# Shaping a minibinder against a deazaflavin-dependent oxidoreductase

The target is a nitroreductase family deazaflavin-dependent oxidoreductase from a Gammaproteobacteria bacterium: MNVYRLLKPVIRFFTSLHIKLYLKYDGKYLGSINGYPICLLTTIGRKTGLPRVIPLLTIPYEGNYILVASQGGAPVHPIWYLNTLQNPNIVLQIGAEKMEMIATELDYEQKANIWPMIVKAYPDYDAYKKRTDRDIPVLICKTVD

The starting design is a 69-residue minibinder: SLEERLERLAAVYIALEIDLDEDPESDEAWERYFGSPAGSELGKFGNSPESREKLRRFTREYLELVEEP

Predicted complex (target, then binder):
């Protein structure tokens, strides 16, 4: 029996509870890790066209927000990243604040310049990068003007 | 504390960035991920009576927070 197939319903259950708790209490519970916010990211599903919500770590940077599509070093991109390639319009909720933003992927040089700050904020990202041959996307989220 | 323990559990499933609506295209890749050293840490929650009891307690505590009036 594949362990992932056994754990997948459990992961879905806890993730859905996280979203419910976050929405009910405006991110009061499970709203940060190591001082960095956990946001609720809403993307438009690339196949369905419907909103999809996940909790995700974000790193505030120069008035904007960084998202790292590491998926723990998995060999495939997370679905939320693929959604942003098709439709970059997202909503980030941090605490009680909901922000309509555009998610834009950093190019190679931009990512290399910012990566040391990302690892300082969350050292596990460096371990995830070493675990995979996949080029981990880094996105910057900016408010819609 | 309960919040601290819940935060550690959340760090694991947030890192996986799993979409709540199942996406069949991801299942094969995730099977390969769980066969890796990193993925096996998450798998340990289901592999022993102690881990299953710990998960059961965390689940109960989590539901209490969600259902709190």
């Amino acid at each position: 029996m594949n362990v992932y197939r056994l754990l997948k319903p459990v992961i879905r259950f806890f993730t859905s509870l996280h979203i419910k708790l976050y929405l009910k209490y405006d991110g009061k519970y499970l709203g940060s890790i190591n001082g960095y916010p956990i946001c609720l990211l809403t993307t438009i599903g690339r196949k369905t066209g419907l909103p999809r919500v996940i909790p995700l770590l974000t790193i505030p940077y120069e008035g904007n927000y960084i998202l790292v599509a590491s998926q723990g070093g998995a060999p495939v991109h997370p679905i939320w990243y693929l959604n942003t390639l098709q439709n970059p319009n997202i909503v980030l909720q941090i605490g009680a604040e909901k922000m309509e933003m555009i998610a834009t992927e950093l190019d190679y040089e931009q990512k290399a310049n910012i990566w040391p700050m990302i690892v300082k904020a969350y050292p596990d990202y460096d371990a995830y990068k070493k675990r995979t041959d996949r080029d981990i996307p880094v996105l910057i989220c900016k408010t819609v003007d | 504390s309960l919040e601290e323990r819940l935060e550690r559990l959340a760090a694991v499933y947030i890192a996986l960035e799993i979409d709540l609506d199942e996406d069949p295209e991801s299942d094969e890749a995730w099977e390969r991920y769980f066969g890796s050293p990193a993925g096996s840490e998450l798998g340990k929650f289901g592999n022993s009576p102690e881990s299953r009891e710990k998960l059961r307690r965390f689940t109960r505590e989590y539901l209490e927070l969600v259902e709190e009036p």

The site combines the target's N-terminal helical region, where Ile11, Phe14 and Leu21 offer nonpolar surface, with a loop around Gln71 and basic residues such as Arg12 and Arg52. The binder meets it mainly through helices 1, 2 and 4 and an acidic loop.

Every structure and binding outcome here is a model's prediction rather than a measurement. Each round makes one or more substitutions in the template, the best design so far.

## Round 1: T59M

Problem: Thr59, in binder helix 4, rests on target Phe13. Would T59M strengthen the binder's grip?

Solution: No, predicted binding stays roughly where it was, and Thr59 remains. The longer methionine also reaches target Phe14, apparently to little benefit.

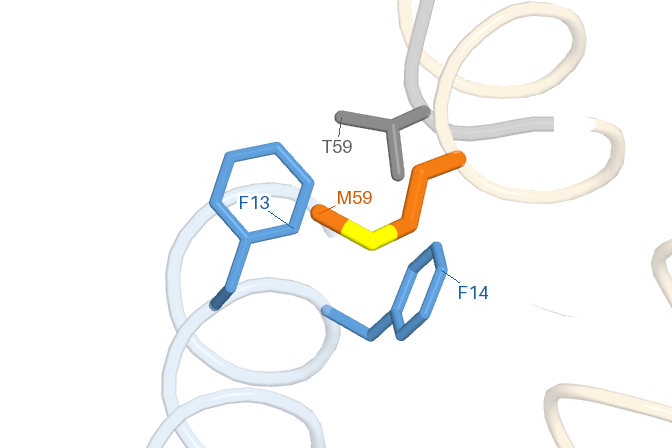
T59M beside target Phe13 and Phe14, with the old side chain gray, the new one orange and target residues blue. In every panel, a dashed line is a polar contact in that particular model; a bond that most other predictions lack is treated as absent in the text.

## Round 2: I14P

Problem: Ile14, in binder helix 1, lies against target Ile38, Pro55 and Leu56. Is the I14P variant worse at binding than the template?

Solution: No, it is predicted to be equivalent, and Ile14 stays. Proline gives up those contacts, and binder Tyr13 loses its hydrogen bond to target His18. New packing of binder Glu3 and Leu6 on target Tyr29 may compensate.

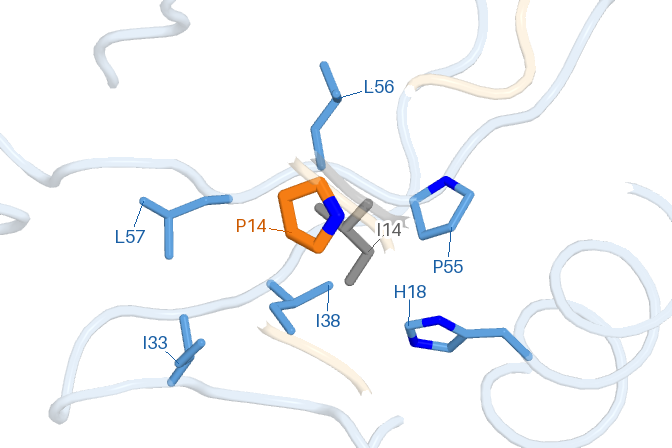
I14P with target Ile38, Pro55 and Leu56.

## Round 3: L9Y

Problem: Leu9, in binder helix 1, touches target Phe14. Is the interaction likely to be reinforced by L9Y?

Solution: No, it is likely left as is, so the template stands. Tyrosine finds no lasting partner, suggesting that the leucine's contact contributes little.

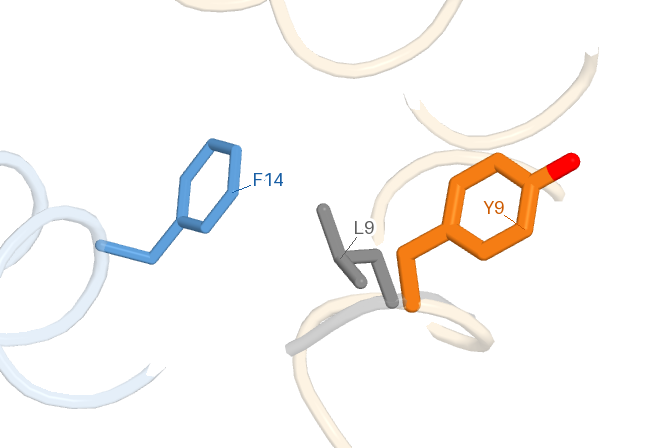
L9Y near target Phe14.

## Round 4: I14T, L20A, L55M and Y62F

Problem: Binder Ile14 meets target Ile38, Pro55 and Leu56, while the loop's Leu20 meets target Arg12, Thr15 and Ser16. In helix 4, Leu55 touches target Val10 and Phe14, and Tyr62 touches target Phe14, Leu17, His18 and Leu30. With I14T, L20A, L55M and Y62F, does binding drop?

Solution: No, it holds steady in the prediction, and none is kept. Thr14, Ala20 and Met55 each touch less of the target. Phe62 loses tyrosine's hydrogen bond to the target His18 backbone but reaches target Leu21. Gains and losses may cancel.

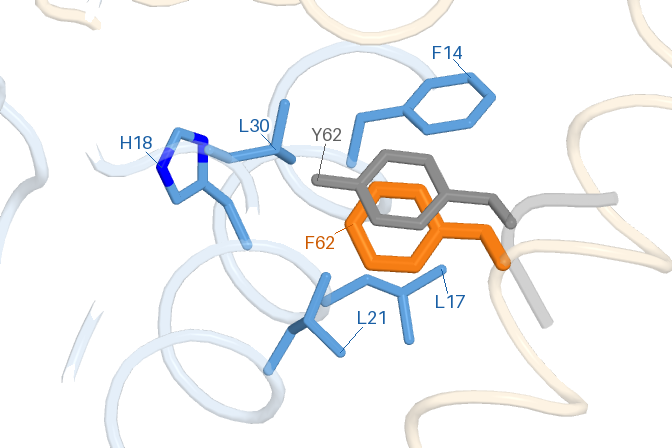
Y62F among target Phe14, Leu17, His18, Leu21 and Leu30.

## Round 5: E67A

Problem: Glu67, in binder helix 4, only grazes target Lys24. Will E67A let the binder engage more strongly?

Solution: No, about as strongly in the model, and Glu67 stays. Alanine loses the contact, so these opposite charges probably pair too loosely to matter.

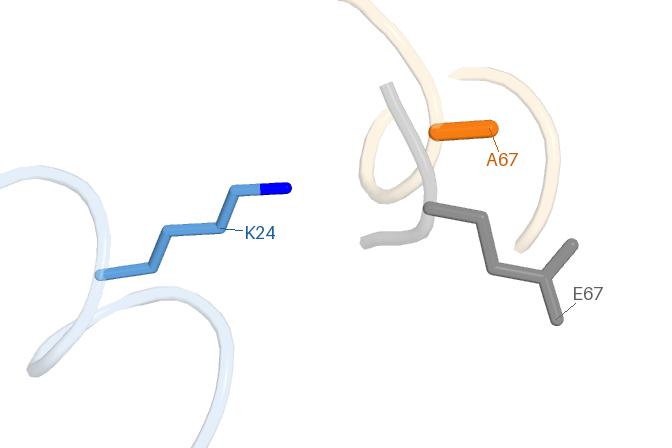
E67A near target Lys24.

## Round 6: P69L

Problem: Pro69, the binder's last residue, just brushes target Tyr25. What does P69L do to affinity?

Solution: It raises predicted affinity greatly, and the variant becomes the template. Leucine nestles against target Leu21, Tyr25 and Tyr29, and its backbone hydrogen-bonds to Tyr25. Binder Leu2 and Leu6 also gain contact with target Tyr29. Leucine's reach probably lets it cover a hydrophobic patch that proline leaves exposed.

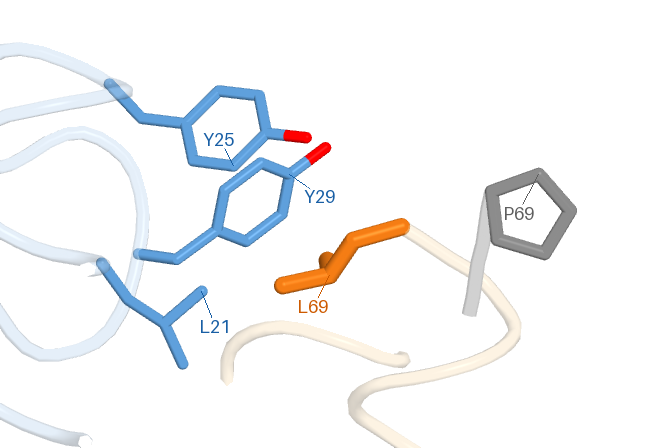
P69L with target Leu21, Tyr25 and Tyr29.

## Round 7: L6W, L16N, A29M and L69V

Problem: In binder helix 1, Leu6 touches target Tyr29 and Leu30, and Leu16 touches target Ile11. Ala29 in helix 2 meets target Val76, and Leu69 covers target Leu21, Tyr25 and Tyr29. Would L6W, L16N, A29M and L69V strengthen the grip?

Solution: No, they weaken the predicted grip severely and are discarded. Trp6 shifts to target Phe14, Asn16 leaves target Ile11, Met29 adds target Pro75, and Val69 merely skims target Leu21. Lost hydrophobic packing is a plausible cause, though no single substitution can be blamed.

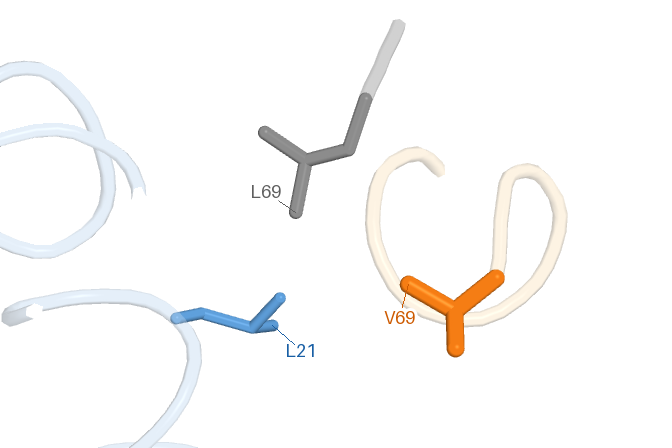
L69V near target Leu21.

## Round 8: P24E, S26L, Y33F and K44P

Problem: In binder helix 2, Ser26 touches target Ile79 and Tyr33 touches target Pro75. Binder Pro24 and Lys44 have no regular target partner. Is the variant with P24E, S26L, Y33F and K44P worse at binding than the template?

Solution: No, it is predicted to be better, and all four carry forward. Leu26 spans target Val76 and Ile79, while Phe33 lies along target Gly73, Ala74, Pro75 and Arg131. Glu24 and Pro44 stay clear of the target here. Broader nonpolar contact may explain the gain, but the credit belongs to the group.

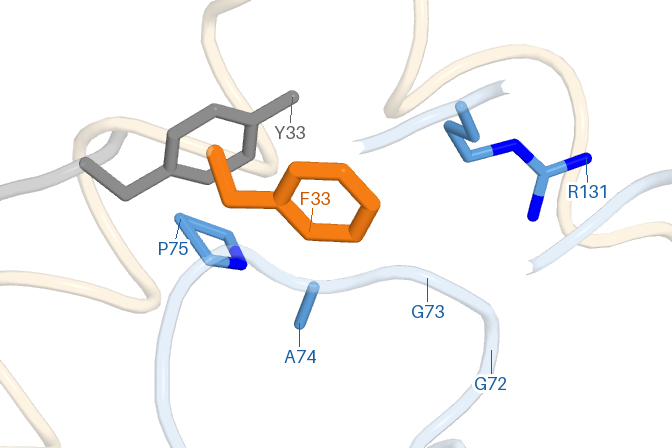
Y33F with target Gly73, Ala74, Pro75 and Arg131.

## Round 9: W30F

Problem: Trp30, in binder helix 2, sits against target Tyr4, Gln71 and Ala74. Is the interaction likely to be reinforced by W30F?

Solution: No, it is likely unchanged, and Trp30 stays. Phenylalanine keeps the same partners, so the smaller ring seems sufficient.

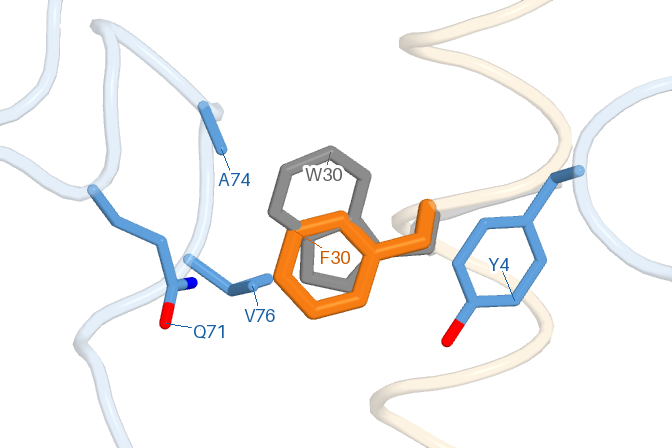
W30F with target Tyr4, Gln71 and Ala74.

## Round 10: L55E

Problem: Leu55, in binder helix 4, rests on target Val10. Judge the L55E variant: does binding drop?

Solution: Yes, predicted binding drops steeply, and Leu55 stays. The model cannot place this variant reliably, so its contacts are unknown. A charge is probably costly on this greasy surface, where methionine is tolerated in round 4.

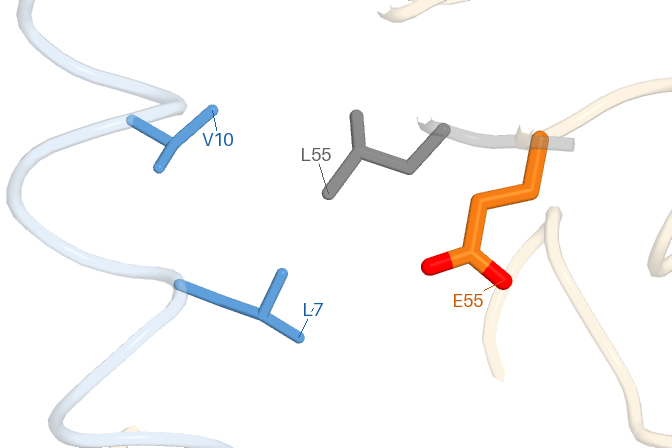
L55E near target Leu7 and Val10.

## Round 11: I14Y

Problem: Binder Ile14 now fits among target Ile33, Ile38, Pro55 and Leu56. Will I14Y let the binder engage more strongly?

Solution: No, far less strongly in the prediction, so Ile14 remains. Tyrosine hydrogen-bonds to target His18 and the Pro55 backbone, but binder Leu2, Glu7 and Ala11 lose contacts. Since the smaller proline and threonine are tolerated earlier, the bulky ring may be nudging helix 1 out of place.

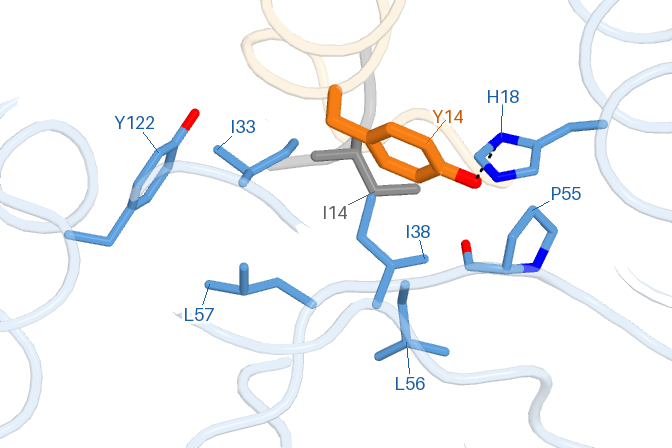
I14Y among target His18, Ile33, Ile38, Pro55 and Leu56.

## Round 12: E7F

Problem: Glu7, in binder helix 1, lies against target Ser32. What does E7F do to affinity?

Solution: It lowers predicted affinity sharply and is dropped. No dependable binding arrangement emerges. A large nonpolar ring may be a poor match for this small polar loop residue.

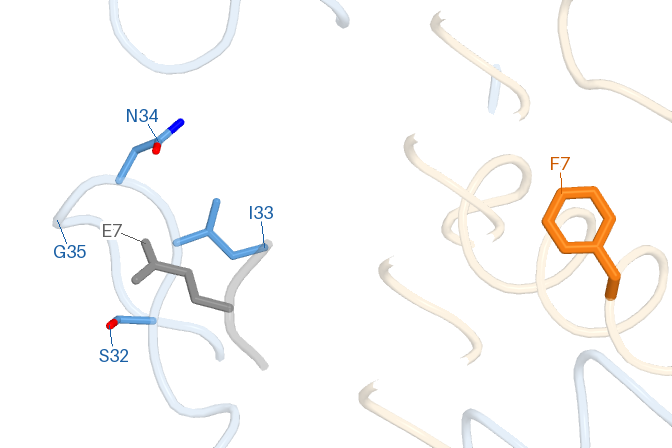
E7F near target Ser32, Ile33 and Asn34.

## Round 13: L20E

Problem: Leu20, in the binder's acidic loop, touches target Lys8, and its backbone hydrogen-bonds to target Arg12. Would L20E strengthen the grip?

Solution: Yes, it strengthens predicted binding and enters the template. Glutamate lies against target Arg52 instead. A negative side chain probably suits these basic surroundings better than leucine does.

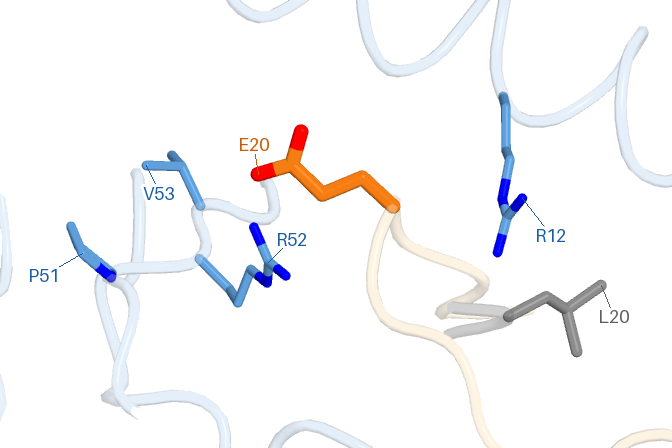
L20E with target Arg12 and Arg52.

## Round 14: I18F

Problem: Ile18, in the same binder loop, contacts target Lys8, Ile11 and Arg12. Is the I18F variant worse at binding than the template?

Solution: Yes, it is predicted to be worse, and Ile18 stays. Phenylalanine keeps target Lys8 and Ile11 but loses Arg12, and binder Glu22 loses a salt bridge to target Lys8. The ring may disturb the loop's fit.

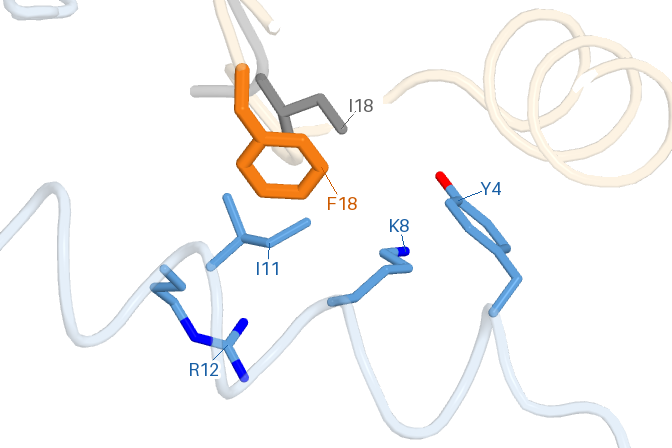
I18F with target Lys8, Ile11 and Arg12.

## Round 15: V12K, A15D, I18P and L26I

Problem: In binder helix 1, Val12 has no settled target contact, while Ala15 touches target Tyr128 and shares a backbone hydrogen bond with target Gly72. Binder Ile18 meets target Lys8, Ile11 and Arg12, and Leu26 meets target Val76 and Ile79. Is the interaction likely to be reinforced by V12K, A15D, I18P and L26I?

Solution: No, it is likely undermined badly, and all are rejected. The variant's placement is too uncertain to read contacts. Aspartate might crowd the close backbone pairing, or proline might distort the loop, but their effects cannot be separated.

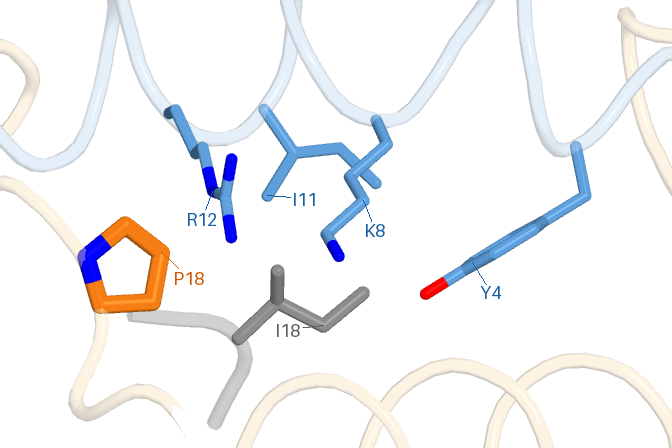
I18P near target Lys8, Ile11 and Arg12.

## Round 16: E7K, F34Y, R52E and L69F

Problem: Binder Glu7 hydrogen-bonds to target Ser32, Phe34 in helix 2 touches target Val3, Tyr4 and Leu7, and Leu69 covers target Leu21, Tyr25 and Tyr29. The binder's own Arg52, in helix 4, has no target partner. With E7K, F34Y, R52E and L69F, does binding drop?

Solution: Yes, it drops heavily in the model, and the template stands. Tyr34 and Phe69 keep their partners, and Glu52 has none. Lys7 loses the hydrogen bond, and binder Glu20 leaves target Arg52. These changes may contribute, but hardly explain so large a fall.

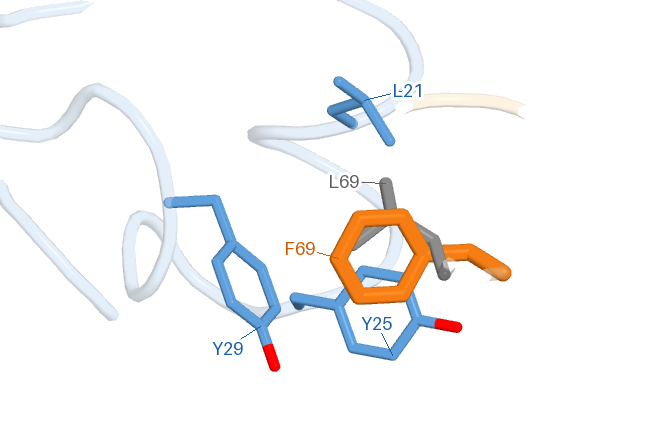
L69F with target Leu21, Tyr25 and Tyr29.

## Round 17: E3R

Problem: Glu3, early in binder helix 1, touches target Tyr29. Will E3R let the binder engage more strongly?

Solution: Yes, more strongly in the prediction, and Arg3 joins the template. Arginine only skims target Lys28 and Tyr29, so its own contacts do not explain the gain. New packing of binder Leu2 on target Tyr29 and binder Ala38 on target Arg131 may help.

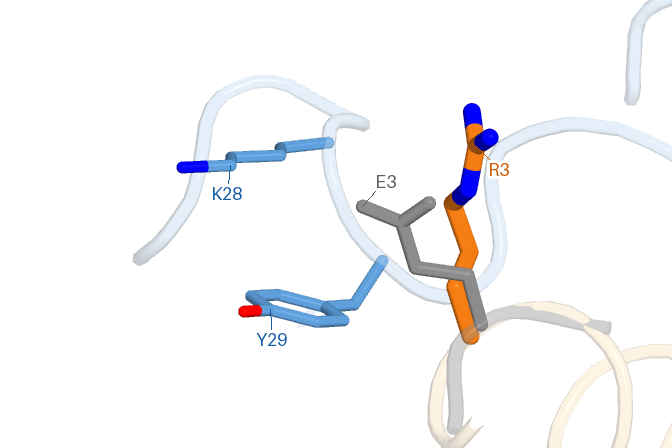
E3R near target Lys28 and Tyr29.

## Round 18: L42R

Problem: Leu42, in binder helix 3, lightly touches target Arg131. What does L42R do to affinity?

Solution: It lowers predicted affinity a great deal, so Leu42 stays. Arginine hydrogen-bonds to the target Gly72 backbone but sits close to target Arg131. Repulsion between the positive charges probably outweighs the new bond.

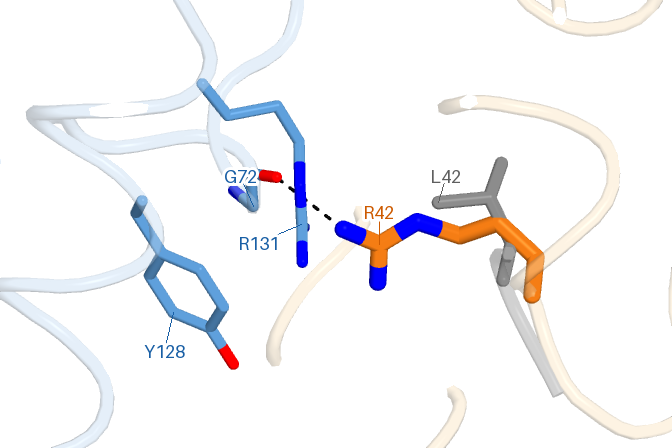
L42R with target Gly72, Tyr128 and Arg131.

## Round 19: E20D

Problem: Binder Glu20 now forms a salt bridge with target Arg52. Would E20D strengthen the grip?

Solution: No, predicted binding stays about level, and Glu20 remains. Aspartate keeps the salt bridge and adds a backbone hydrogen bond to target Arg12, suggesting that charge matters more here than length.

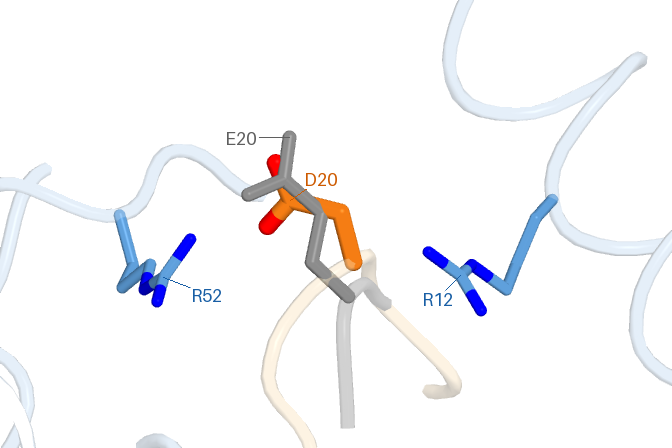
E20D with target Arg12 and Arg52.

## The overall best design

The best design comes from round 17 and carries E3R, L20E, P24E, S26L, Y33F, K44P and L69 in place of Pro69. It is predicted to bind far better than the starting design, with a confidently modelled interface.

Its sequence is: SLRERLERLAAVYIALEIDEDEDEELDEAWERFFGSPAGSELGPFGNSPESREKLRRFTREYLELVEEL

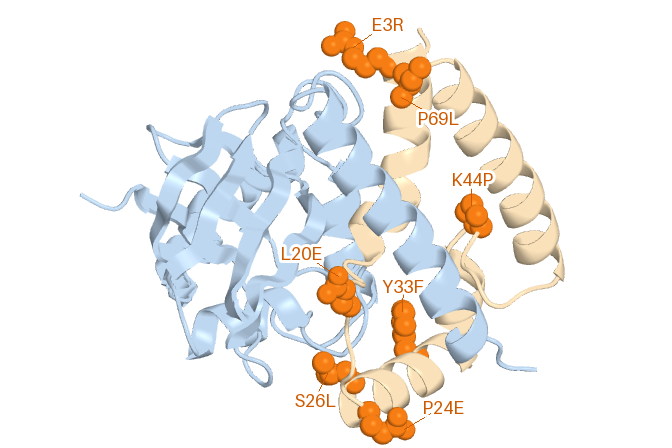
The final complex, with the target pale blue, the binder pale orange and side chains that differ from the start as orange spheres.

## What this target wants from a binder

The predictions favor nonpolar cover for the target's N-terminal helical region. The clearest gain comes from leucine at binder position 69, against target Leu21, Tyr25 and Tyr29. Binder position 55 seems to need an uncharged, hydrophobic side chain, while Tyr13 and Tyr62 lie on target Phe14. In helix 2, the favored combination has Leu26 and Phe33 along target Ala74 to Ile79, with either tryptophan or phenylalanine at position 30.

They also favor an acidic binder loop facing target Arg12, Arg46, Lys47 and Arg52, with glutamate or aspartate at position 20. Binder Ala15 and Glu17 hydrogen-bond to the target's Gln71 loop, and binder Glu7 to target Ser32. Arginine is preferred to glutamate at binder position 3, for unclear reasons.

The predictions disfavor the aromatic rings tried at binder positions 7, 14 and 18, glutamate at 55, and arginine at 42 beside target Arg131. An added hydrogen bond does not appear to make up for crowding or a nearby like charge.